The binder covers a largely nonpolar surface on a DUF952 domain-containing protein from Anaerolineae, where short helices and loops meet the strand at the end of the chain. An 88-residue minibinder lays its first helix across this surface.

Target sequence: MNIYHIVTAGTWREALEYGTYNADTLKNEGFIHCCTLTQIAGVKEMWFKGISDLLQLEIDPQLLSSDLKYEDSHQTGELFPHIYGPLNLDAVIKVTVCE

Starting binder sequence: NEEEEERKLKEQFFLIETYLVILRRRLDRVKREKKFMSEEQYQNIKENLDEIEEELNDPEFADNFSPEFLEKLLNKIDKLIEMFEEVQ

The predicted pose of the binder on its target:
Amino acid sequence: MNIYHIVTAGTWREALEYGTYNADTLKNEGFIHCCTLTQIAGVKEMWFKGISDLLQLEIDPQLLSSDLKYEDSHQTGELFPHIYGPLNLDAVIKVTVCE
Amino acid sequence: NEEEEERKLKEQFFLIETYLVILRRRLDRVKREKKFMSEEQYQNIKENLDEIEEELNDPEFADNFSPEFLEKLLNKIDKLIEMFEEVQ
């Protein structure tokens, strides 16, 4: 089951140049926050409302080089996929521009 | 309308750049891991990626930039993605 990540176009461009995507949360929390297809709308509304210049990355977990865990780190009662390490770019299979 | 068309053009260009990086890395990985791809299939995908990159960076191409042309490049990218799925 594919997972999704929301990122600004600027940050994504830096990742393309660097060669891997290393979200800031990787340093601060130890993992990259992702969501499932059914969780995307809620995440956009809760955390990204009113923010422009966003991209949605679709990620194939079978292509990940880093560990993937489903956790409830914010105690919402819902499990979210977390990538424990850098996101290798070849694991991204689709990129769409958010509204 | 003119601002919307310019924004669409920039978005298409960025998406093409993104996919060229992504697909090149996937091609390198498939070759490194020697999974389910013949040398002929590898060269075919590589040549298509090279052609798209050349078209995108050609100075004469810049004079003909249009949403229609960039959409054609995105369609070529979609077909390359399908080729990766079929090789697996």
């Amino acid at each position: 089951m594919n997972i999704y990540h929301i990122v600004t176009a600027g940050t994504w461009r830096e990742a393309l140049e660097y060669g891997t995507y290393n979200a800031d949360t990787l340093k601060n929390e130890g993992f990259i926050h992702c969501c499932t297809l059914t969780q995307i709308a809620g995440v956009k509304e809760m955390w990204f409302k009113g923010i422009s210049d966003l991209l949605q990355l679709e990620i194939d977990p079978q292509l990940l080089s880093s560990d993937l865990k489903y956790e409830d780190s914010h105690q919402t009662g819902e499990l979210f996929p977390h990538i424990y390490g850098p996101l290798n770019l070849d694991a991204v299979i689709k990129v769409t521009v958010c509204e | 309308n003119e601002e919307e068309e310019e924004r669409k053009l920039k978005e298409q260009f960025f998406l093409i750049e993104t996919y060229l990086v992504i697909l090149r890395r996937r091609l390198d990985r498939v070759k490194r891991e020697k999974k389910f791809m013949s040398e002929e299939q590898y060269q075919n995908i590589k040549e298509n990626l090279d052609e798209i990159e050349e078209e995108l960076n050609d100075p004469e191409f810049a004079d003909n930039f249009s949403p229609e042309f960039l959409e054609k490049l995105l369609n070529k990218i979609d077909k390359l993605i399908e080729m990766f799925e079929e090789v697996q």

At one end of the site lie target residues A9, W12, R13 and L16, on a helix, beside the strand residues L55, K94, V95 and V97. At the other are the loop residues G19 and V92 and the helical residues L63, L89 and D90. All structures and binding effects described here are computed, and none has been tested by experiment.

Mutations are always in the binder. Each design is compared with the reference, the best design so far, which is initially the starting sequence.

## Design 1: R26L/R29E

Binder R26 rests against target D90, while R29 forms a salt bridge with D90 and both touches L63 and hydrogen-bonds to its backbone. With R26L/R29E, predicted binding is much weaker, and the binder cannot be placed reliably. Removing two positive charges and adding a negative one near the aspartate probably turns attraction into repulsion.

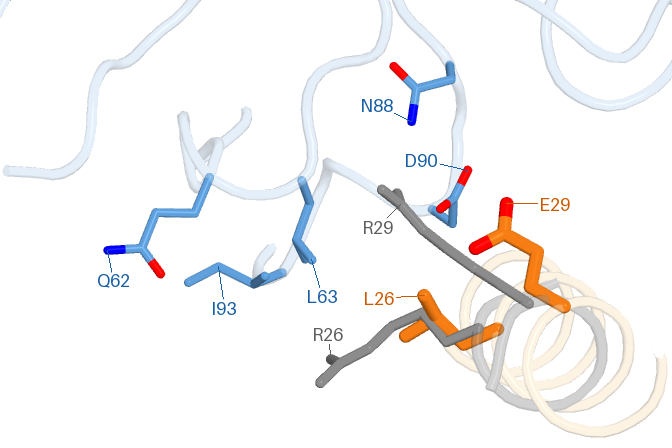
R26L/R29E overlaid on the reference pose near target L63 and D90, with old side chains gray, new ones orange and target residues blue. In every panel, a dashed line is a polar contact in that particular model; the text counts only contacts that most of the models share.

## Design 2: F14Y/T18Q/Y19W

Binder F14 sits among target A9, W12, R13 and L55. T18 hydrogen-bonds to W12 and touches V95, and Y19 lies against K94 while hydrogen-bonding to the V95 backbone. The triple mutation is expected to reduce affinity sharply. No dependable pose emerges. All three replacements are larger, so crowding is plausible, though their effects cannot be separated.

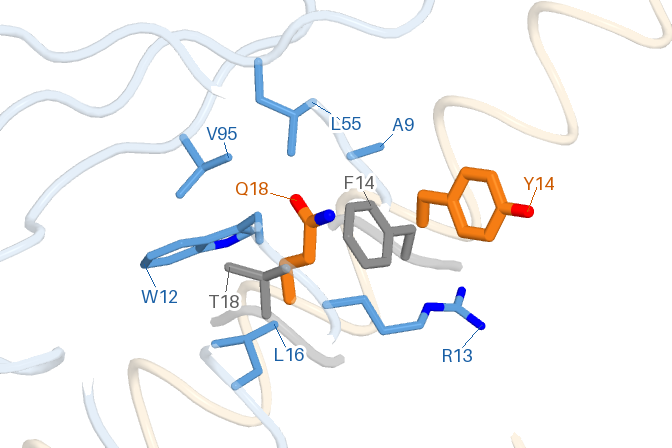
F14Y and T18Q beside target A9, W12, R13 and V95.

## Design 3: F14A/Y19R

These mutations replace the binder rings that meet the target's W12 region and its K94–V95 strand. Predicted binding is far weaker, with the position of the binder left uncertain. Alanine probably leaves nonpolar surface uncovered, and arginine brings a positive charge toward target K94.

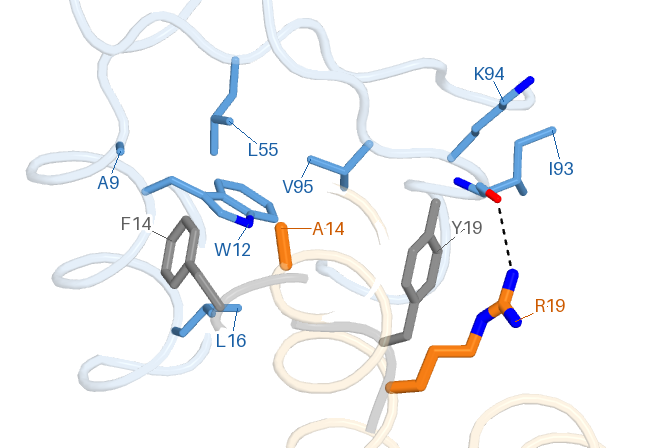
F14A and Y19R with target A9, W12, L55, K94 and V95.

## Design 4: T18K/Y19R

Binder T18 and Y19 supply hydrogen bonds to target W12 and V95, respectively. Making both basic is expected to cost a great deal of affinity, and the complex has no well-defined arrangement. Long cationic side chains seem ill suited to a nonpolar patch flanked by target R13 and K94.

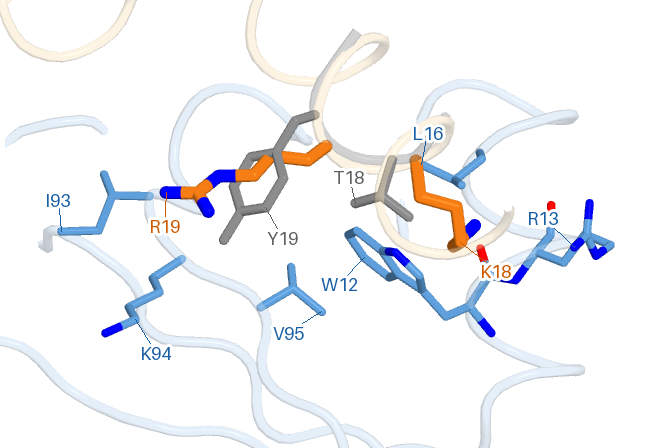
T18K/Y19R overlaid on the reference pose near target W12, R13, K94 and V95.

## Design 5: F14L/E85N

Binder F14 contacts target A9, W12, R13 and L55, whereas E85, on the fourth helix, has no lasting contact with the target. Predicted binding is stronger, and this design becomes the reference.

L14 touches target A9 and R13. Farther along, binder R26 gains a hydrogen bond to the V92 backbone, while R29 no longer rests against L63. The smaller leucine may let the helix settle differently, although a contribution from N85, still away from the interface, cannot be excluded.

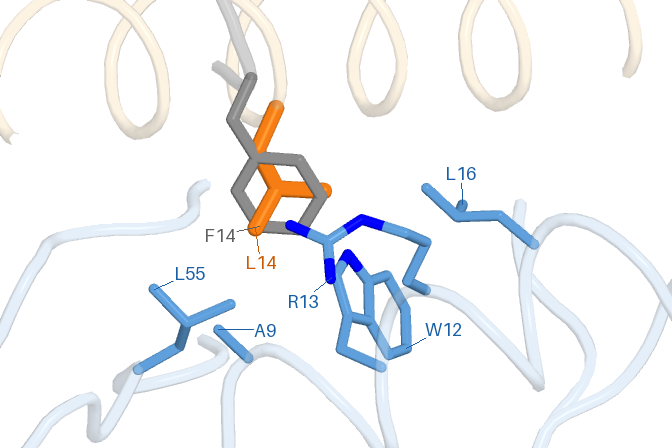
F14L among target A9, W12, R13 and L55.

## Design 6: R25W/R26E

Binder R25 touches target G19 and hydrogen-bonds to its backbone, and R26 bonds to the backbone of D90 and V92. The pair of mutations is expected to reduce affinity greatly. The modeled binder finds no clear seat. Glutamate cannot donate the hydrogen bonds of R26 and may repel D90, while tryptophan may be too bulky beside G19.

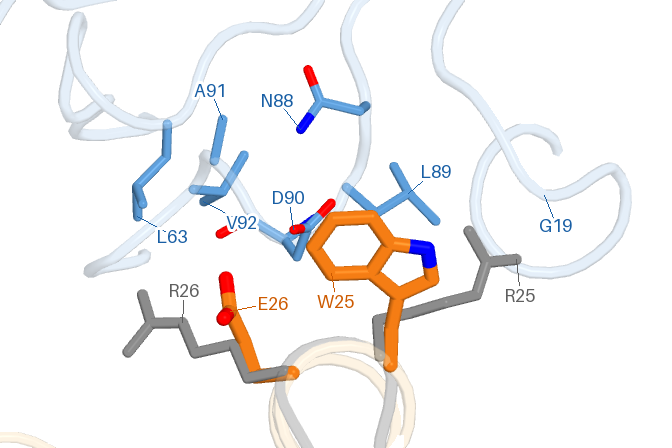
R25W/R26E overlaid on the reference pose near target G19, L89, D90 and V92.

## Design 7: L14A/R25E

Here the mutations affect binder L14, against target A9 and R13, and R25, against G19. Predicted binding is again much weaker, and no trustworthy pose results. The likely costs are lost nonpolar contact at position 14 and a negative charge in the neighborhood of target D90.

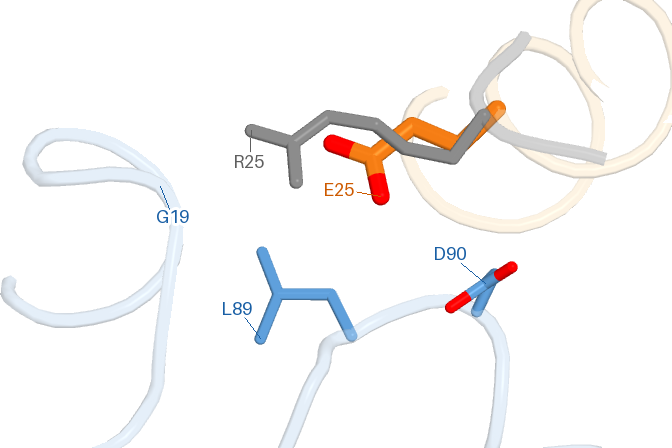
R25E near target G19, L89 and D90.

## Design 8: Y19M/L80V

Binder Y19 lies along target K94 and bonds to the V95 backbone; L80, on the fourth helix, is outside the interface. A large drop in affinity is predicted.

M19 only grazes target I93, and the hydrogen bonds from binder R25 to G19 and from R26 to V92 disappear. Methionine lacks both the ring and the hydroxyl of tyrosine, which may loosen the whole helix. V80 remains away from the target but could affect the binder's own packing.

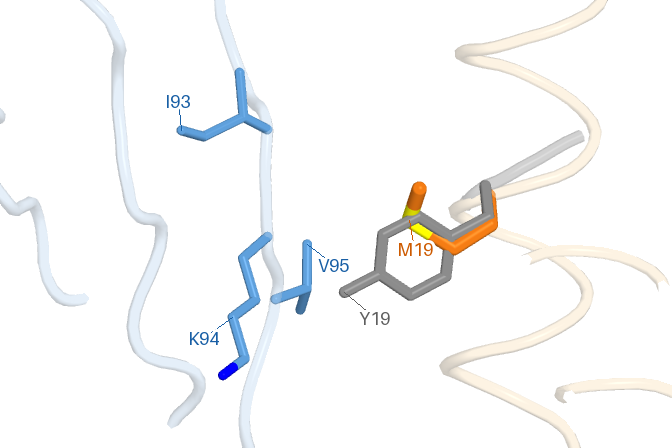
Y19M beside target I93, K94 and V95.

## Design 9: R25K/V30F

Binder R25 is hydrogen-bonded to the target G19 backbone, while V30 has no persistent partner on the target. This combination is expected to enhance affinity and becomes the reference, retaining F14L/E85N.

K25 gives up the hydrogen bond but lies against both G19 and L89. Binder L14 now reaches target L55, and R29 regains its packing with L63. Lysine may fit this spot more easily while preserving the charge. F30 stays off the target, though it could contribute indirectly.

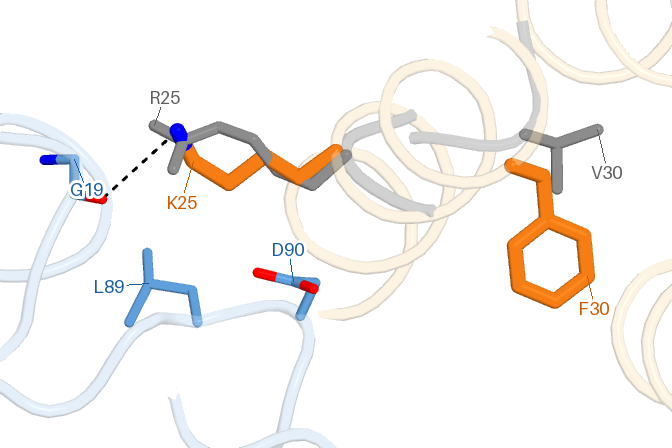
R25K near target G19, L89 and D90.

## Design 10: L14D/R26Q

In the reference, binder L14 contacts target A9 and L55, and R26 bonds to the backbone of D90 and V92. Predicted binding is far weaker with L14D/R26Q, and the docking is uncertain. Aspartate places a charge against nonpolar side chains, and glutamine lacks the reach and charge of arginine; either could be responsible.

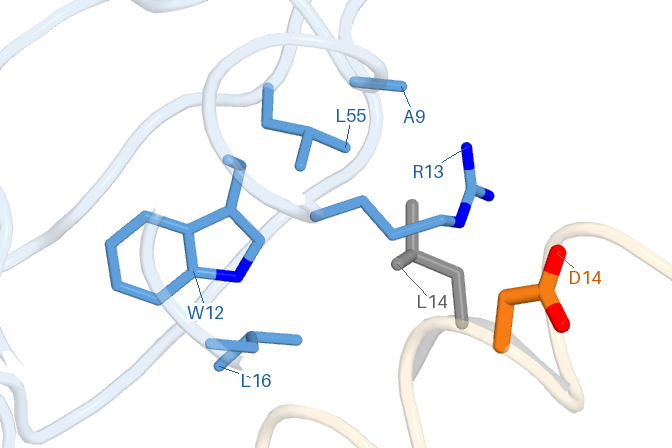
L14D overlaid on the reference pose among target A9, W12, R13 and L55.

## Design 11: E11D/L14D/K25R

Binder E11 touches target V97, L14 meets A9 and L55, and K25 meets G19 and L89. Together the mutations are expected to reduce affinity substantially.

D11 still touches V97, D14 forms a salt bridge with target R13, and R25 recovers the G19 hydrogen bond. However, the nonpolar contacts at position 14 are gone, as is the bond from binder R26 to the D90 backbone. New polar interactions apparently do not repay these losses.

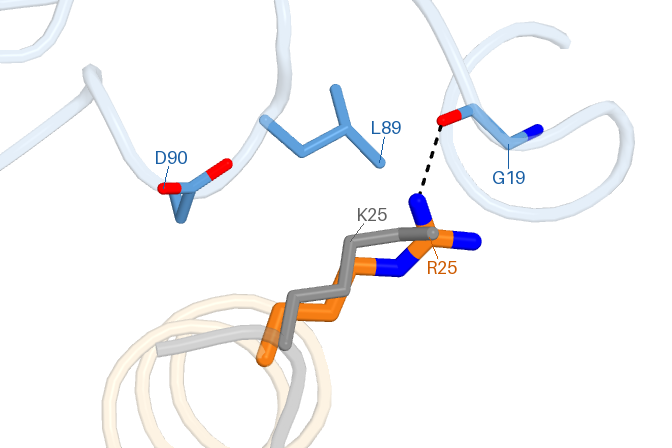
K25R with target G19, L89 and D90.

## Design 12: E11L/Y19V/I22V

Binder E11, Y19 and I22 contact target V97, K94–V95 and V92, respectively. Predicted binding falls steeply. L11 keeps the V97 contact, but V19 loses hold of the target and V22 only brushes L89, D90 and V92. Binder L14 also shifts from L55 toward R13. The two valines are probably too short to reach their partners well.

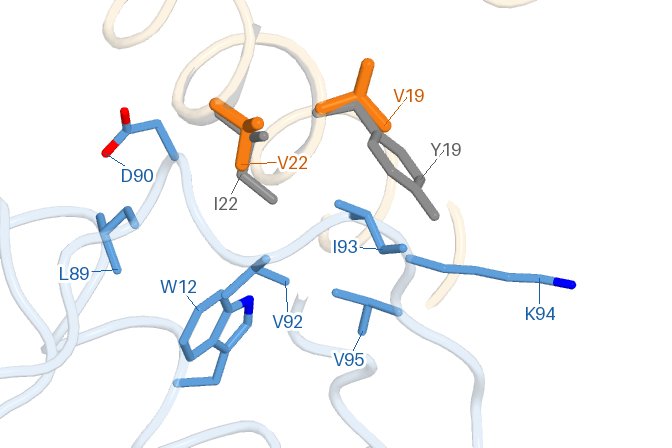
Y19V and I22V facing target L89, D90, V92, K94 and V95.

## Design 13: Y19L/R29L

Binder Y19 hydrogen-bonds to the backbone of target V95, and R29 to that of L63, besides pairing with D90. With leucine at both positions, predicted binding is much weaker and no convincing complex forms. Leucine can make none of these polar interactions, so the helix probably loses two widely spaced anchors.

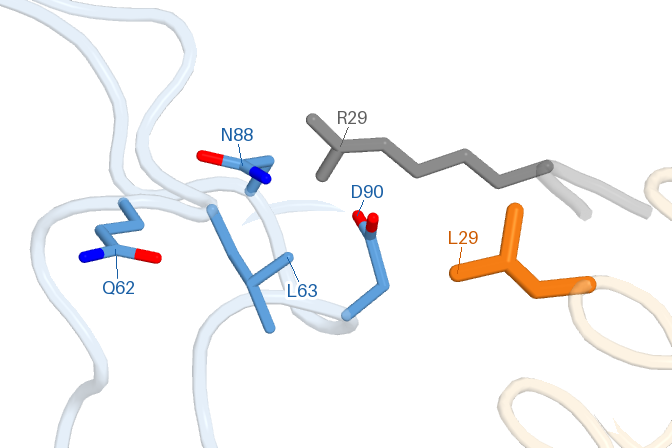
R29L near target Q62, L63, N88 and D90.

## Design 14: L14D/R26Y/R29I

These mutations alter binder L14, beside target A9 and L55, and both arginines that engage D90. They are expected to reduce affinity severely, and the binder's placement is unresolved. Plausibly both ends of the interface suffer, with charge entering a nonpolar site at one and the partners of D90 vanishing at the other.

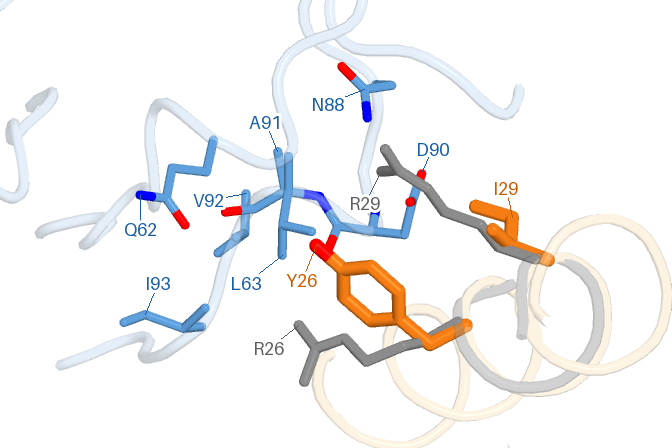
R26Y and R29I overlaid on the reference pose near target L63, D90 and V92.

## Design 15: L15F/K25R

Binder L15 lies against target V95, and K25 against G19 and L89. Predicted binding is weaker.

F15 contacts L55, T96 and V97 in place of V95, while binder L14 exchanges A9 for R13. R25 keeps the lysine's contacts and adds the G19 hydrogen bond. The contacts alone do not explain the decline, although the larger ring may nudge the helix out of position.

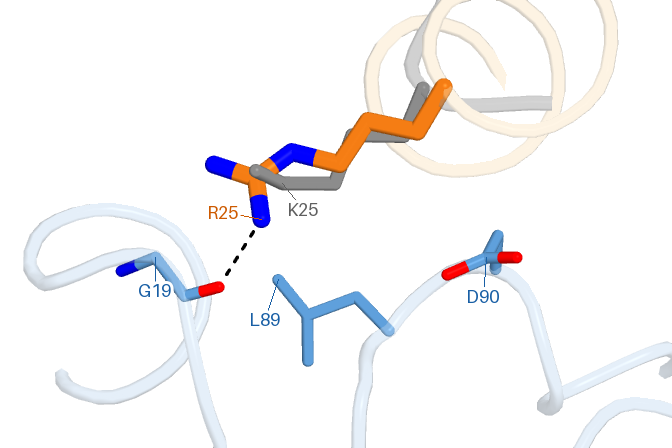
K25R beside target G19, L89 and D90.

## Design 16: T18S/K35R/F36N

Binder T18 hydrogen-bonds to target W12 and touches W12 and V95. K35 and F36, in a binder loop, make no sustained contact with the target. The mutations are expected to enhance affinity, and all three join the reference.

S18 preserves the hydrogen bond and lies against W12 and L16. Binder Y19 gains packing with V95, and R26 with D90. R35 just reaches target L63, while N36 stays clear. Dropping the threonine methyl may let the helix sit closer, but the loop mutations could share the credit.

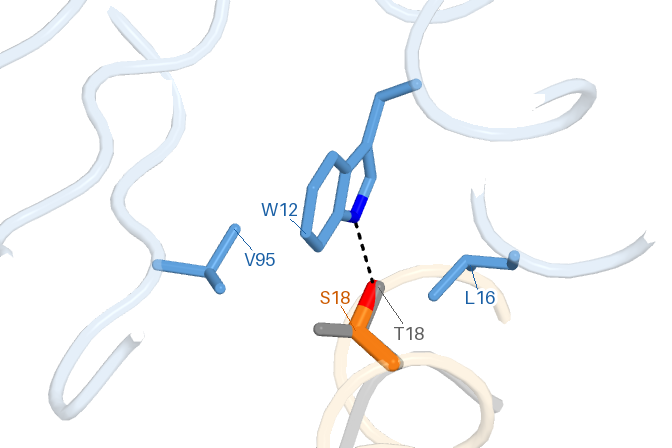
T18S with target W12, L16 and V95.

## Design 17: Y19M/D28E

Binder Y19 now rests against both target K94 and V95 and still bonds to the V95 backbone; D28 does not engage the target. Predicted binding is weaker. As in design 8, M19 merely skims I93, and E28 adds no contact. The same pattern with a different accompanying mutation points to the loss of tyrosine as the likely cause.

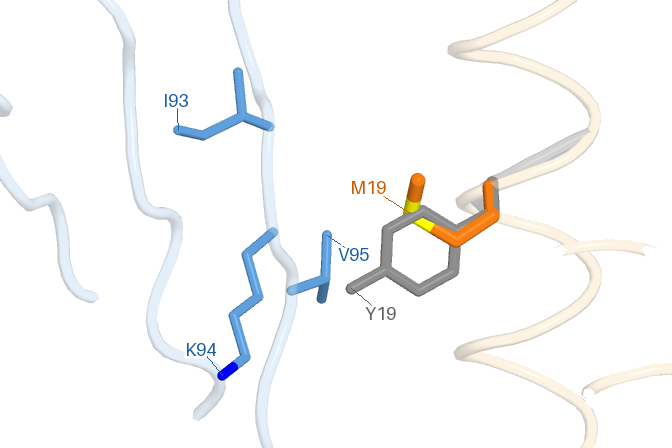
Y19M alongside target I93, K94 and V95.

## Design 18: L14F/Y19D/Q88V

Binder L14 contacts target A9, R13 and L55, Y19 holds the K94–V95 strand, and the terminal Q88 is outside the interface. This design is expected to reduce affinity.

F14 lies against target W12, R13 and L16, but neither D19 nor V88 maintains a contact. Binder L15 loses V97, and S18 loses its packing with W12. Aspartate is probably too short to replace tyrosine, even with target K94 nearby, though the restored phenylalanine may also matter.

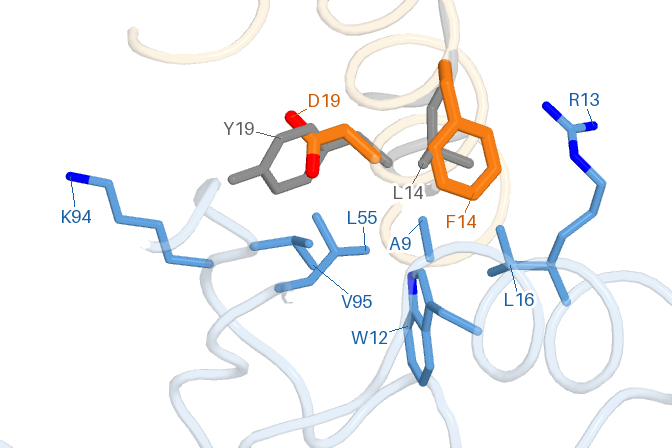
L14F and Y19D among target W12, R13, L16, K94 and V95.

## What the target asks of a binder

The best design overall is design 16, which carries F14L/T18S/R25K/V30F/K35R/F36N/E85N. Its modeled interface is confident, and its predicted binding is much stronger than that of the starting binder.

Final binder sequence: NEEEEERKLKEQFLLIESYLVILRKRLDRFKREKRNMSEEQYQNIKENLDEIEEELNDPEFADNFSPEFLEKLLNKIDKLIEMFNEVQ

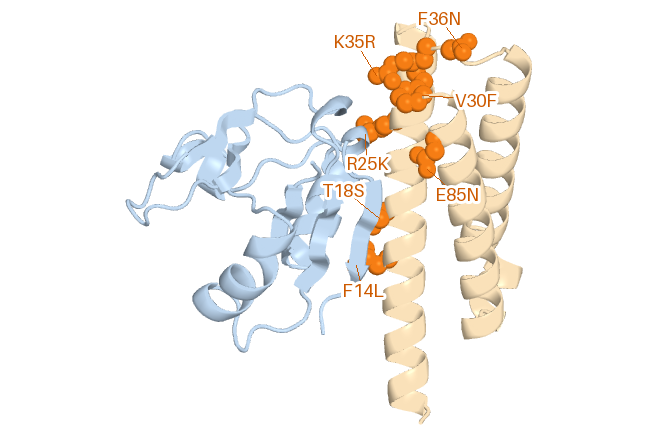
The final complex, with the target pale blue, the binder pale orange and side chains that differ from the start shown as orange spheres.

The predictions favor a helix with compact side chains facing the target's W12 region. Binder position 14 suits a medium-sized nonpolar residue such as leucine, and position 18 a small hydroxyl residue such as serine, which hydrogen-bonds to W12. Tyrosine is preferred at 19, where it both covers the target strand and bonds to the V95 backbone; every design that replaces it fares worse. Binder L15, V21 and I22 supply nonpolar contact with target V95/V97, L16 and V92, respectively, while E11 touches V97 and E17 pairs with R13.

Toward target D90, the predictions favor positive charge: lysine at binder position 25, against G19 and L89, and arginines at 26 and 29, which reach D90 and nearby backbone groups. They disfavor acidic residues at these three positions, alanine or aspartate at 14, long side chains at 18, and the loss of either arginine. Because every design changes several residues at once, these preferences are inferences from the series as a whole.